# Reviewing a nanobody against a DUF5615 domain-containing protein

The starting design is a 123-residue nanobody (VHH), modelled against a DUF5615 domain-containing protein from Alphaproteobacteria. Every structure and effect described here is predicted, and no binding measurement enters into it.

Target sequence: MKFLIDANLPDQLTREFVDAGHECTHVETILPRYSPDTTIARIANETGAVVVSRDSDYAQFSRDGLLTAPLIWVRLGNLRRAALAAAIRSRLPAIINSIEAGERIIVIR

Starting design: QVQLQESGGGLVQAGGSLRLSCAASGQTSSILSMGWFRQAPGKEREFVALIIYVLDYPYYADSVQGRFTISRDNAETTVYLQMNSLKPEDTAVYYCAAFVPSEDSDHTGIVYWGQGTQVTVSS

In silico complex, binder last:
């Protein structure tokens, strides 16, 4: 499975997805800074990549049909990077199951 | 450290074609995407095209979609921009860019730039 991590999350999260056997990249390592959210949504739709973001705009894009790829919407608050990574790691099996079951927006609390 | 060298710029008439090349050297195995930006006189530098290596995905600005094609060689150390159906509005200095991960803190990427090559499209 392919994952794209949005700019509002740390690139260290890519390790958690890679360690679980998935492809993952952070958008700021492959695109110009401040690339529009609509650009990221288009790339995700065309490549089949799952968007990982804190930004509610992607949830709205999913409801409007502008984002057809799955969304992991991170709502865990302002955790330090290590705590955020651990929280993602512990939830990742359930997240993958939800995506495979056809869920389009997976909210992480 | 990555060094980028552009070539292939020049003067061409509207409707014509031009092919730009960008050769990368140095620590090229760290490059995650490469592509092209341009800057016309009095304007900000703007995105043109990128190849995103990890996704094997070419990405284009709307203004050039369907007219420009980005590609790379088998060794992935050189990228090309085939520019067709050129318009006077495409006149600019074209810069090669390479995106590399940063090992430093919250900053996720470093962009290396070439020296630029002039493209002039006459009407």
């Amino acid at each position: 499975m392919k994952f794209l991590i949005d700019a509002n999350l740390p690139d260290q999260l890519t390790r958690e997805f890679v360690d679980a056997g998935h492809e993952c990249t952070h958008v700021e390592t492959i695109l110009p800074r401040y690339s529009p959210d609509t650009t990221i949504a288009r790339i995700a739709n065309e490549t089949g990549a799952v968007v990982v973001s804190r930004d509610s705009d992607y949830a709205q894009f999913s409801r409007d049909g502008l984002l057809t790829a799955p969304l992991i919407w991170v709502r865990l608050g302002n955790l330090r990077r290590a705590a955020l990574a651990a929280a993602i790691r512990s939830r990742l099996p359930a997240i993958i199951n939800s995506i495979e079951a056809g869920e389009r927006i997976i909210v992480i609390r | 450290q990555v060094q980028l060298q552009e070539s292939g710029g020049g003067l061409v008439q509207a409707g014509g074609s031009l092919r730009l090349s960008c050769a990368a050297s140095g620590q090229t195995s760290s490059i995650l995407s490469m592509g092209w930006f341009r800057q016309a006189p009095g304007k900000e530098r703007e995105f043109v095209a990128l190849i995103i290596y990890v996704l094997d995905y070419p990405y284009y600005a709307d203004s050039v979609q369907g007219r420009f094609t980005i590609s790379r060689d088998n060794a992935e150390t050189t990228v090309y921009l085939q520019m067709n159906s050129l318009k006077p509005e495409d006149t600019a200095v074209y810069y090669c860019a390479a995106f590399v991960p940063s090992e430093d803190s919250d900053h996720t990427g470093i962009v290396y730039w070439g020296q630029g090559t002039q493209v002039t499209v006459s009407s």

Residues are numbered sequentially along each chain, not by an antibody scheme. The binder gathers around the target's Thr29 to Pro32, where a helical turn runs into a loop. Leu32 and Ser33 of CDR1, framework Phe37, Leu50 and Ile52 of CDR2, and Phe99 of CDR3 all meet this stretch. The binder's Leu55, Tyr57 and Tyr59 lie along a target helix spanning Thr39 to Thr47. Binder Asp62 and Asp106 form salt bridges with target Arg42 and Arg81, respectively.

## Step 1: Y53F/F99W

All told, the Y53F/F99W variant is predicted to bind more weakly than the starting design. Binder Tyr53 has no steady contact, whereas Phe99 rests against the target's Ile30, Leu31 and Pro32. Tryptophan's larger ring may crowd that patch, but the variant has no reliable placement to confirm this.

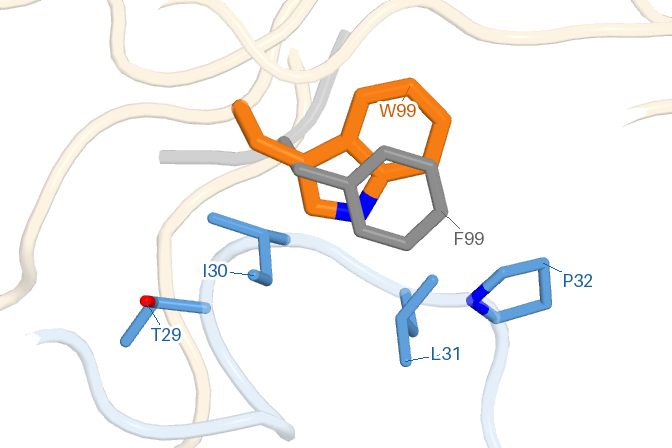
F99W beside target Thr29, Ile30, Leu31 and Pro32, with the old side chain gray, the new one orange and target residues blue. In every panel, a dashed line is a polar contact in that particular model; the text follows the consensus of the predictions, so the two can differ.

## Step 2: L32F/S33N/V54A

L32F/S33N/V54A is predicted to reduce affinity. In the binder, Leu32 covers target Thr29 and Ile30, Ser33 hydrogen-bonds to the Ile30 backbone, and Val54 touches Thr25. The mutations enlarge the CDR1 side chains and trim the valine. Asparagine might be too long for serine's bond, though the uncertain model singles out no culprit.

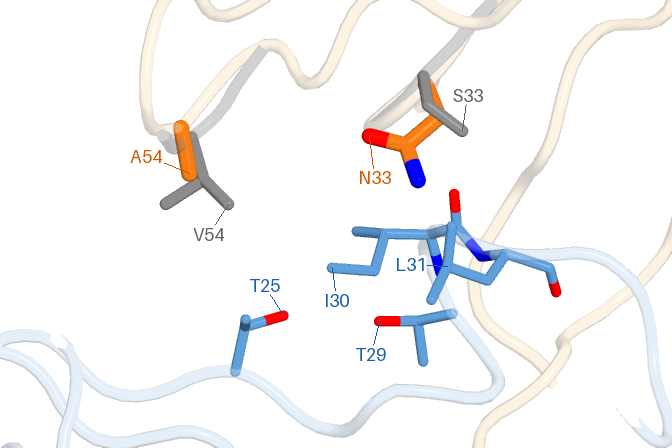
S33N and V54A, overlaid on the earlier pose, with target Thr25, Thr29, Ile30 and Leu31.

## Step 3: L32Y

If the binder undergoes L32Y, the complex is expected to form less readily. A rigid aromatic ring replaces the leucine lying over target Thr29 and Ile30, and the binder finds no dependable position. The mutation is unfavorable by itself in this background, perhaps because the ring is hard to accommodate.

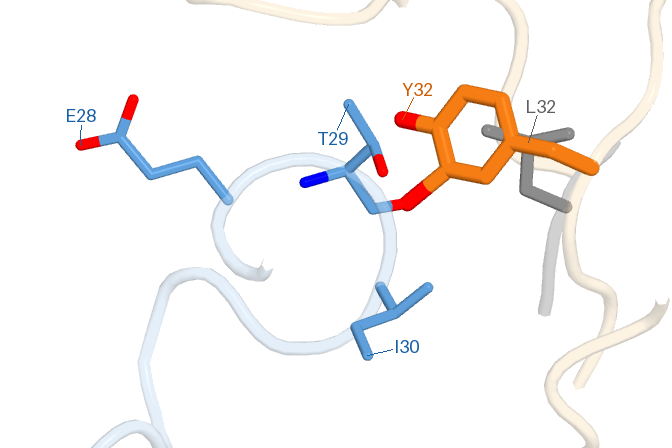
L32Y near target Glu28, Thr29 and Ile30.

## Step 4: L55R/Y57F/G109D

With L55R/Y57F/G109D present, the predicted hold on the target loosens. Binder Leu55 touches target Thr47, and Tyr57 lies across Ile43, Glu46 and Thr47, hydrogen-bonding to Glu46. Phenylalanine cannot make that bond, while aspartate brings negative charge to a position that grazes target Glu28. Either could hurt, as could the arginine, but the new contacts are unresolved.

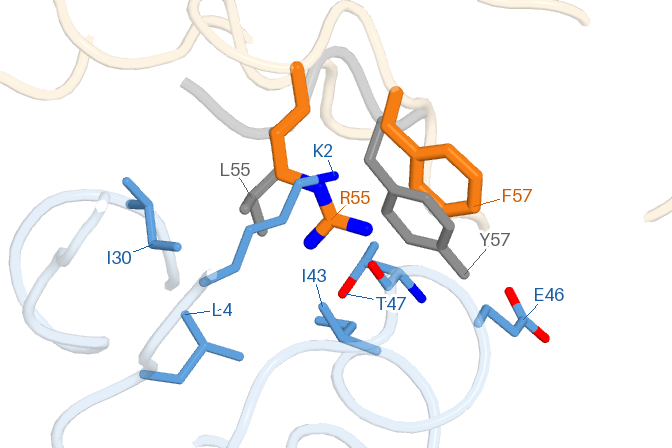
L55R and Y57F, overlaid on the earlier pose, with target residues including Ile43, Glu46 and Thr47.

## Step 5: F99W/T108S

The F99W/T108S variant is predicted to bind less tightly than the best design so far, still the starting one. Binder Thr108 only brushes target Glu28, and serine removes a methyl group. Tryptophan again replaces the ring against Ile30, Leu31 and Pro32, and again no clear binding mode emerges. Suspicion falls on F99W, although it is never tested alone.

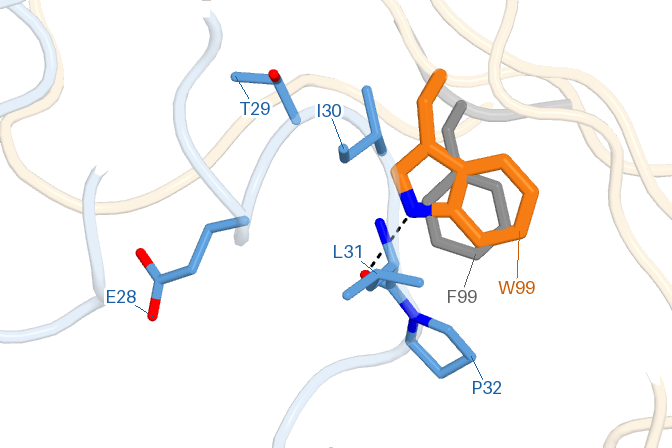
F99W with target residues Glu28 through Pro32.

## Step 6: Y57F/F99I/D106Y

Overall, Y57F/F99I/D106Y gives weaker predicted binding. The binder gives up the hydroxyl that bonds to target Glu46 and the charge that pairs with Arg81, and its ring at 99 becomes a branched aliphatic group. The modelled placement is unreliable, so these costs cannot be separated.

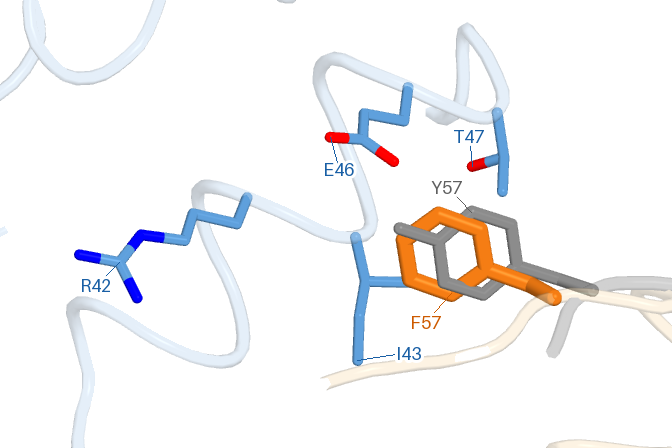
Y57F beside target Arg42, Ile43, Glu46 and Thr47.

## Step 7: V100G

V100G is predicted to enhance affinity by a large margin, and it becomes the best design so far. Binder Val100 in CDR3 has no steady target contact, but Gly100 forms a backbone-to-backbone hydrogen bond with target Thr29. Glycine has no side chain and adopts backbone angles that valine resists, which probably lets the loop reach this partner. Binder Tyr59 loses its contact with target Leu31, a loss the gain evidently outweighs.

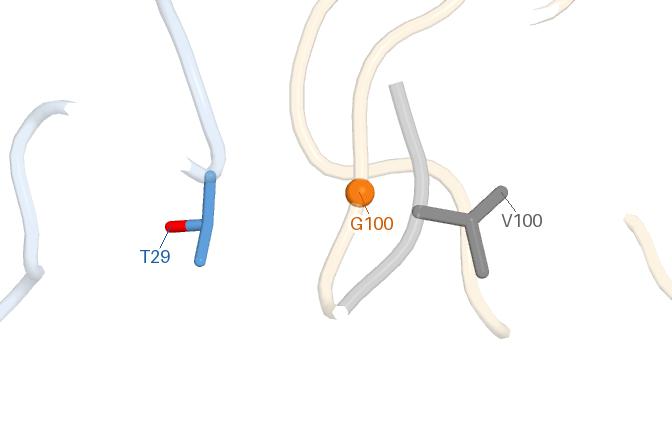
V100G beside target Thr29.

## Step 8: L55A/Y59K

Given L55A/Y59K, the complex is expected to form far less readily than with V100G alone. Binder Tyr59 hydrogen-bonds to target Thr39 and leans against Thr39 and Arg42. Lysine removes the ring and brings positive charge near that arginine, while alanine shortens the side chain touching Thr47. These are plausible costs, but the variant cannot be placed with confidence.

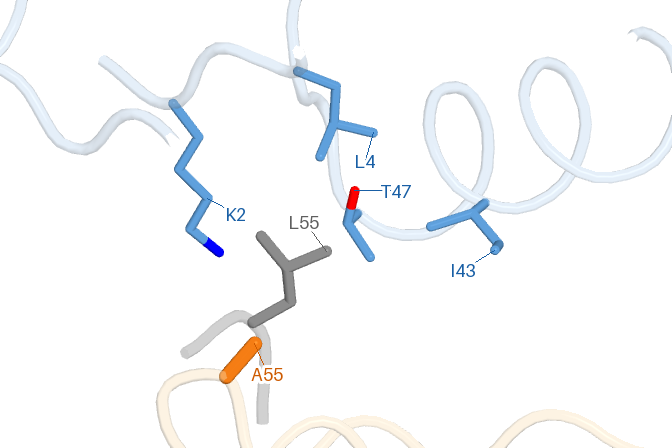
L55A, overlaid on the earlier pose, with target Lys2, Leu4, Ile43 and Thr47.

## Step 9: L32T/Y59R

Once L32T/Y59R is introduced, the binder's modelled grip loosens greatly. Threonine offers less nonpolar surface than leucine to target Thr29 and Ile30. Arginine, like lysine, replaces the tyrosine at Thr39 with a positive group near target Arg42. With no settled pose, the blame could lie at either site.

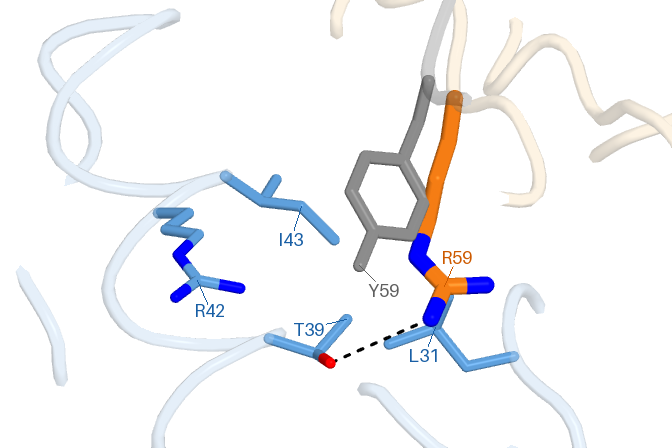
Y59R among target Leu31, Thr39, Arg42 and Ile43.

## Step 10: L50F

The L50F variant is computed to bind far less tightly than the best design so far. Binder Leu50, at the base of CDR2, touches target Leu31. Phenylalanine is also hydrophobic, yet this single change leaves no convincing complex. The likely reason is shape: a broad, flat ring may not fit where leucine does.

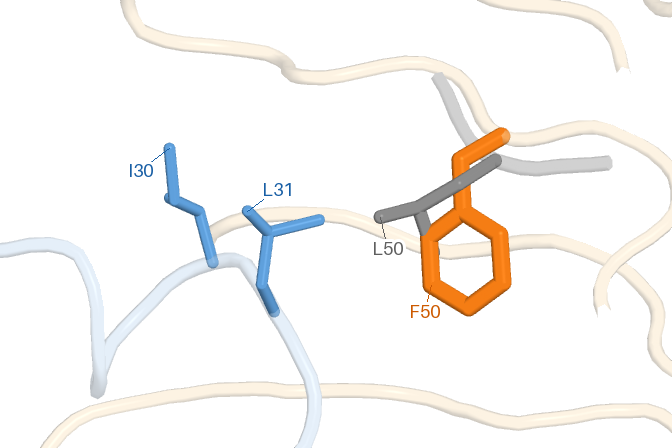
L50F near target Ile30 and Leu31.

## Step 11: L55V/Y59H

Taken together, L55V/Y59H weakens predicted binding sharply. Valine shortens the binder's reach toward target Thr47. Histidine keeps a ring at 59 without the strong positive charge of lysine or arginine, but may be too short to bond with Thr39. The pose is again uncertain, and charge repulsion alone seems unlikely to explain the results at this position.

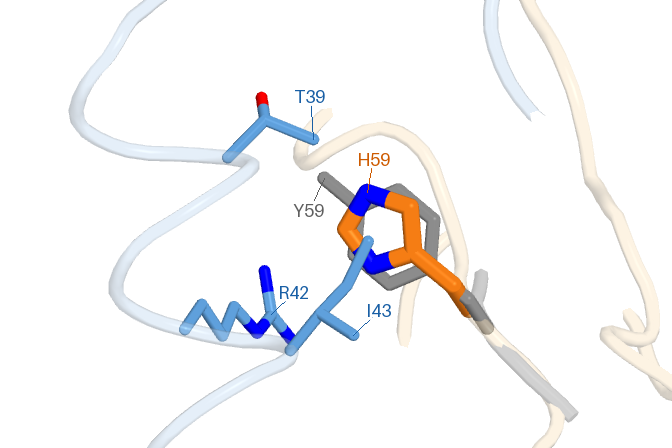
Y59H beside target Thr39, Arg42 and Ile43.

## Step 12: L32Y/Y53I/T108V

L32Y/Y53I/T108V is predicted to enhance affinity, and all three mutations are carried forward with V100G. Binder Tyr32 covers target Thr29 and Ile30 as leucine did, Ile53 stays clear of the target, and Val54 loses touch with Thr25. Thr108 by now rests against target Asp11, His26 and Glu28, and Val108 keeps those neighbors with a methyl in place of the hydroxyl.

The contacts do not explain the gain, and no mutation can claim it alone. L32Y is unfavorable in step 3, so its effect appears to depend on the surrounding sequence.

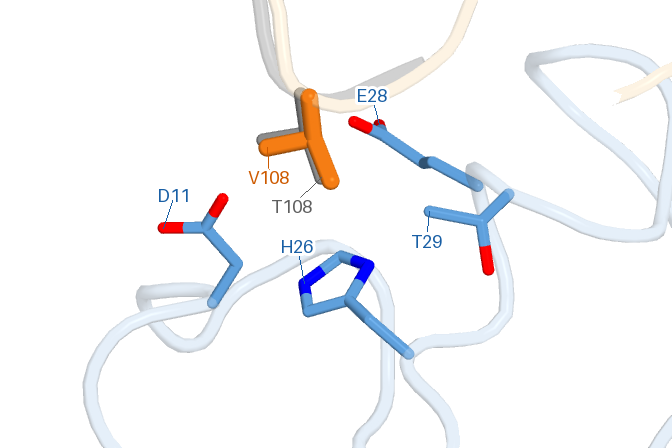
T108V with target Asp11, His26, Glu28 and Thr29.

## Step 13: S33T/Y59H

If the binder takes on S33T/Y59H, complex formation is expected to suffer greatly. Threonine retains a hydroxyl but adds a methyl where Ser33 bonds to the backbone of target Ile30. Histidine again displaces the tyrosine bonded to Thr39. No trustworthy pose results. Every replacement of Tyr59 accompanies a large drop, though always alongside another mutation.

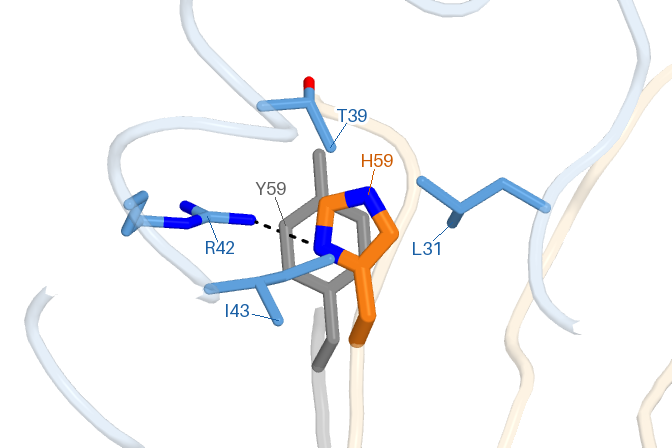
Y59H with target Leu31, Thr39, Arg42 and Ile43.

## Step 14: P101L

With P101L in place, the predicted hold slackens greatly. Binder Pro101 only skims target Thr29, so lost contact hardly accounts for the variant's failure to settle. Proline restricts the backbone and may position the neighboring Gly100 for its hydrogen bond. Leucine's bulk could also interfere.

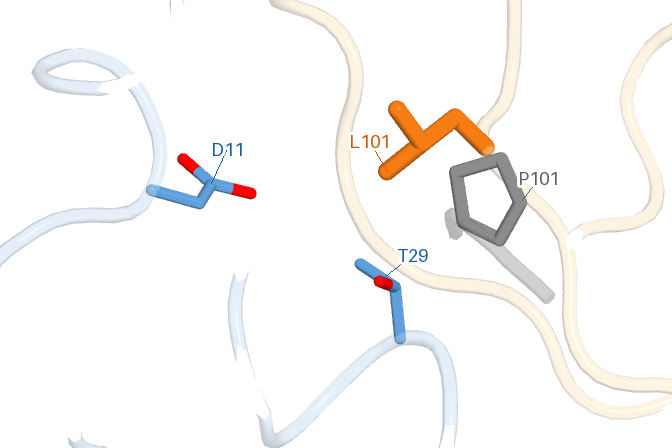
P101L near target Asp11 and Thr29.

## Step 15: Y32L/P101Q

The Y32L/P101Q variant is predicted to bind less tightly than the best design so far. The restored binder Leu32 still covers target Thr29 and Ile30, while Gln101 lies against Thr29 and gains a hydrogen bond to Asp11. The added bond does not bring a better result. Losing proline's rigidity, tyrosine's larger surface, or both may cost more than it returns.

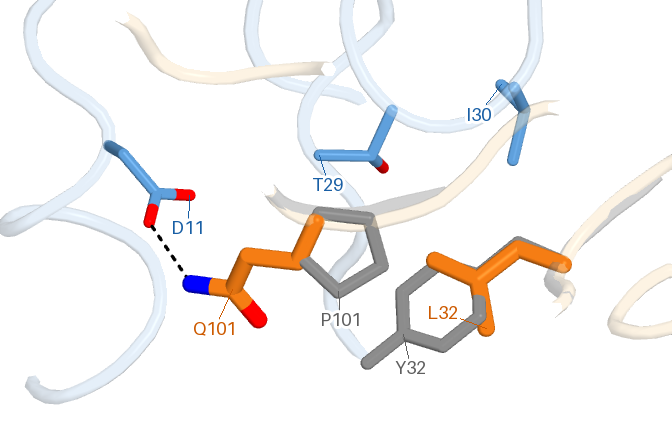
Y32L and P101Q with target Asp11, Thr29 and Ile30.

## Step 16: I110V

On balance, the I110V variant is predicted to bind about as well as the best design so far. Neither isoleucine nor the slightly smaller valine at this CDR3 position makes steady contact with the target, which fits the neutral result. The mutation is not adopted at this step.

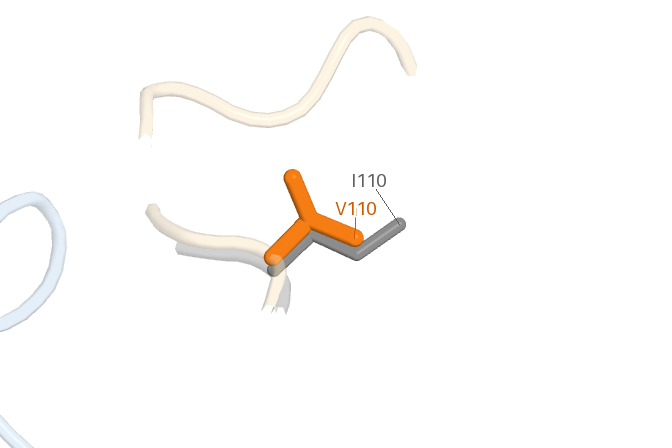
I110V, with no target residue close enough to be drawn.

## Step 17: Y57H/F99Q/P101T

Y57H/F99Q/P101T is predicted to reduce affinity severely. Histidine shrinks the binder's ring against target Ile43, Glu46 and Thr47. Glutamine puts a polar group on the hydrophobic patch of Ile30, Leu31 and Pro32, and threonine removes the proline beside Gly100. Each is a plausible liability, and the ill-defined complex cannot distinguish them.

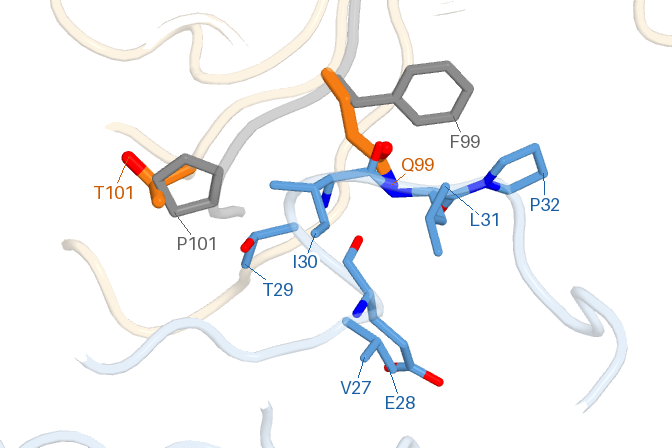
F99Q and P101T, overlaid on the earlier pose, with target residues Val27 through Pro32.

## Step 18: P58T/I110V

When the binder carries P58T/I110V, the complex is expected to form more readily, and this becomes the best design so far. Neither position steadily touches the target before or after, and binder Leu55 loses its contact with target Thr47. Since I110V alone is neutral in the same background, P58T is the likelier source, by itself or in combination. The contacts offer no explanation, but replacing proline may let the backbone between binder Tyr57 and Tyr59 adjust.

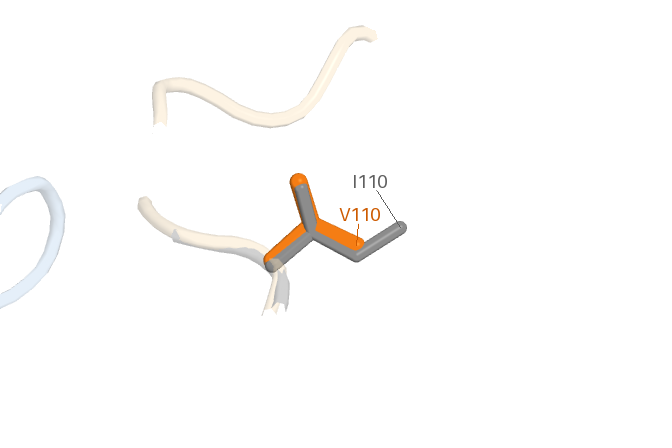
I110V, shown without target residues because none lies near enough.

## Step 19: F99L

With F99L, the binder's predicted hold stays about the same, and Phe99 is retained. Leucine keeps the contacts with target Leu31 and Pro32 but gives up Ile30. An aromatic ring thus appears dispensable here, provided a suitably shaped hydrophobic side chain takes its place.

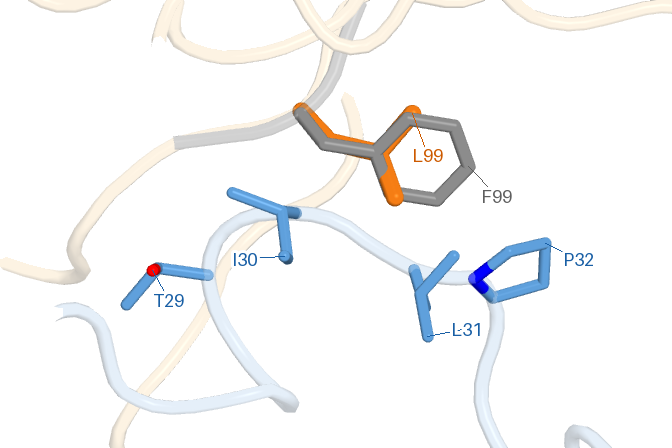
F99L beside target Thr29, Ile30, Leu31 and Pro32.

## The final design and what the target favors

The best design overall comes from step 18 and carries L32Y/Y53I/P58T/V100G/T108V/I110V. It is predicted to bind far better than the start, with a confidently modelled interface.

Final design: QVQLQESGGGLVQAGGSLRLSCAASGQTSSIYSMGWFRQAPGKEREFVALIIIVLDYTYYADSVQGRFTISRDNAETTVYLQMNSLKPEDTAVYYCAAFGPSEDSDHVGVVYWGQGTQVTVSS

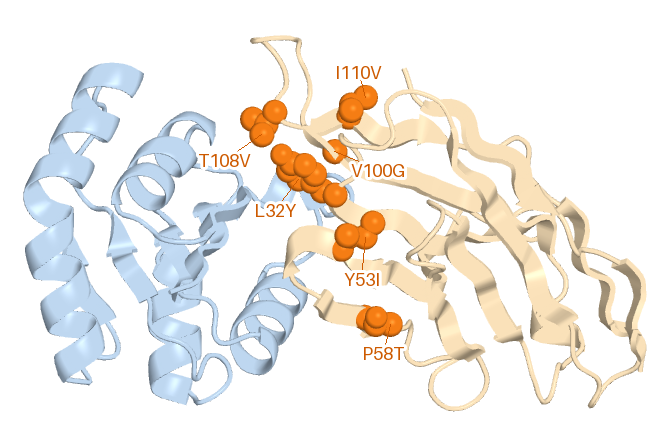
The whole final complex, with the target pale blue, the binder pale orange and side chains that differ from the start as orange spheres.

The predictions favor a close, largely hydrophobic fit around the target's Thr29 to Pro32. Binder Tyr32, Phe37, Ile52 and Phe99 supply it, with leucine an acceptable alternative at 99. Hydrogen bonds to the target's backbone secure this stretch: small, polar Ser33 reaches Ile30, and Gly100 reaches Thr29. That glycine is the clearest single gain, and the proline after it is best kept. Nearby, compact Val108 sits against target Asp11, His26 and Glu28.

Along the target's helix, the predictions favor tyrosines at binder positions 57 and 59. Tyr57 covers Ile43, Glu46 and Thr47 and bonds to Glu46, while Tyr59 meets Leu31 and Thr39. The starting salt bridges and the contacts of Val54 and Leu55 are absent from the final interface, so they appear less important.

The predictions argue directly against phenylalanine at binder position 50 and leucine at 101. Tryptophan or glutamine at 99, larger residues at 33 and replacements for either helix-facing tyrosine also look risky, though that evidence comes only from combined mutations.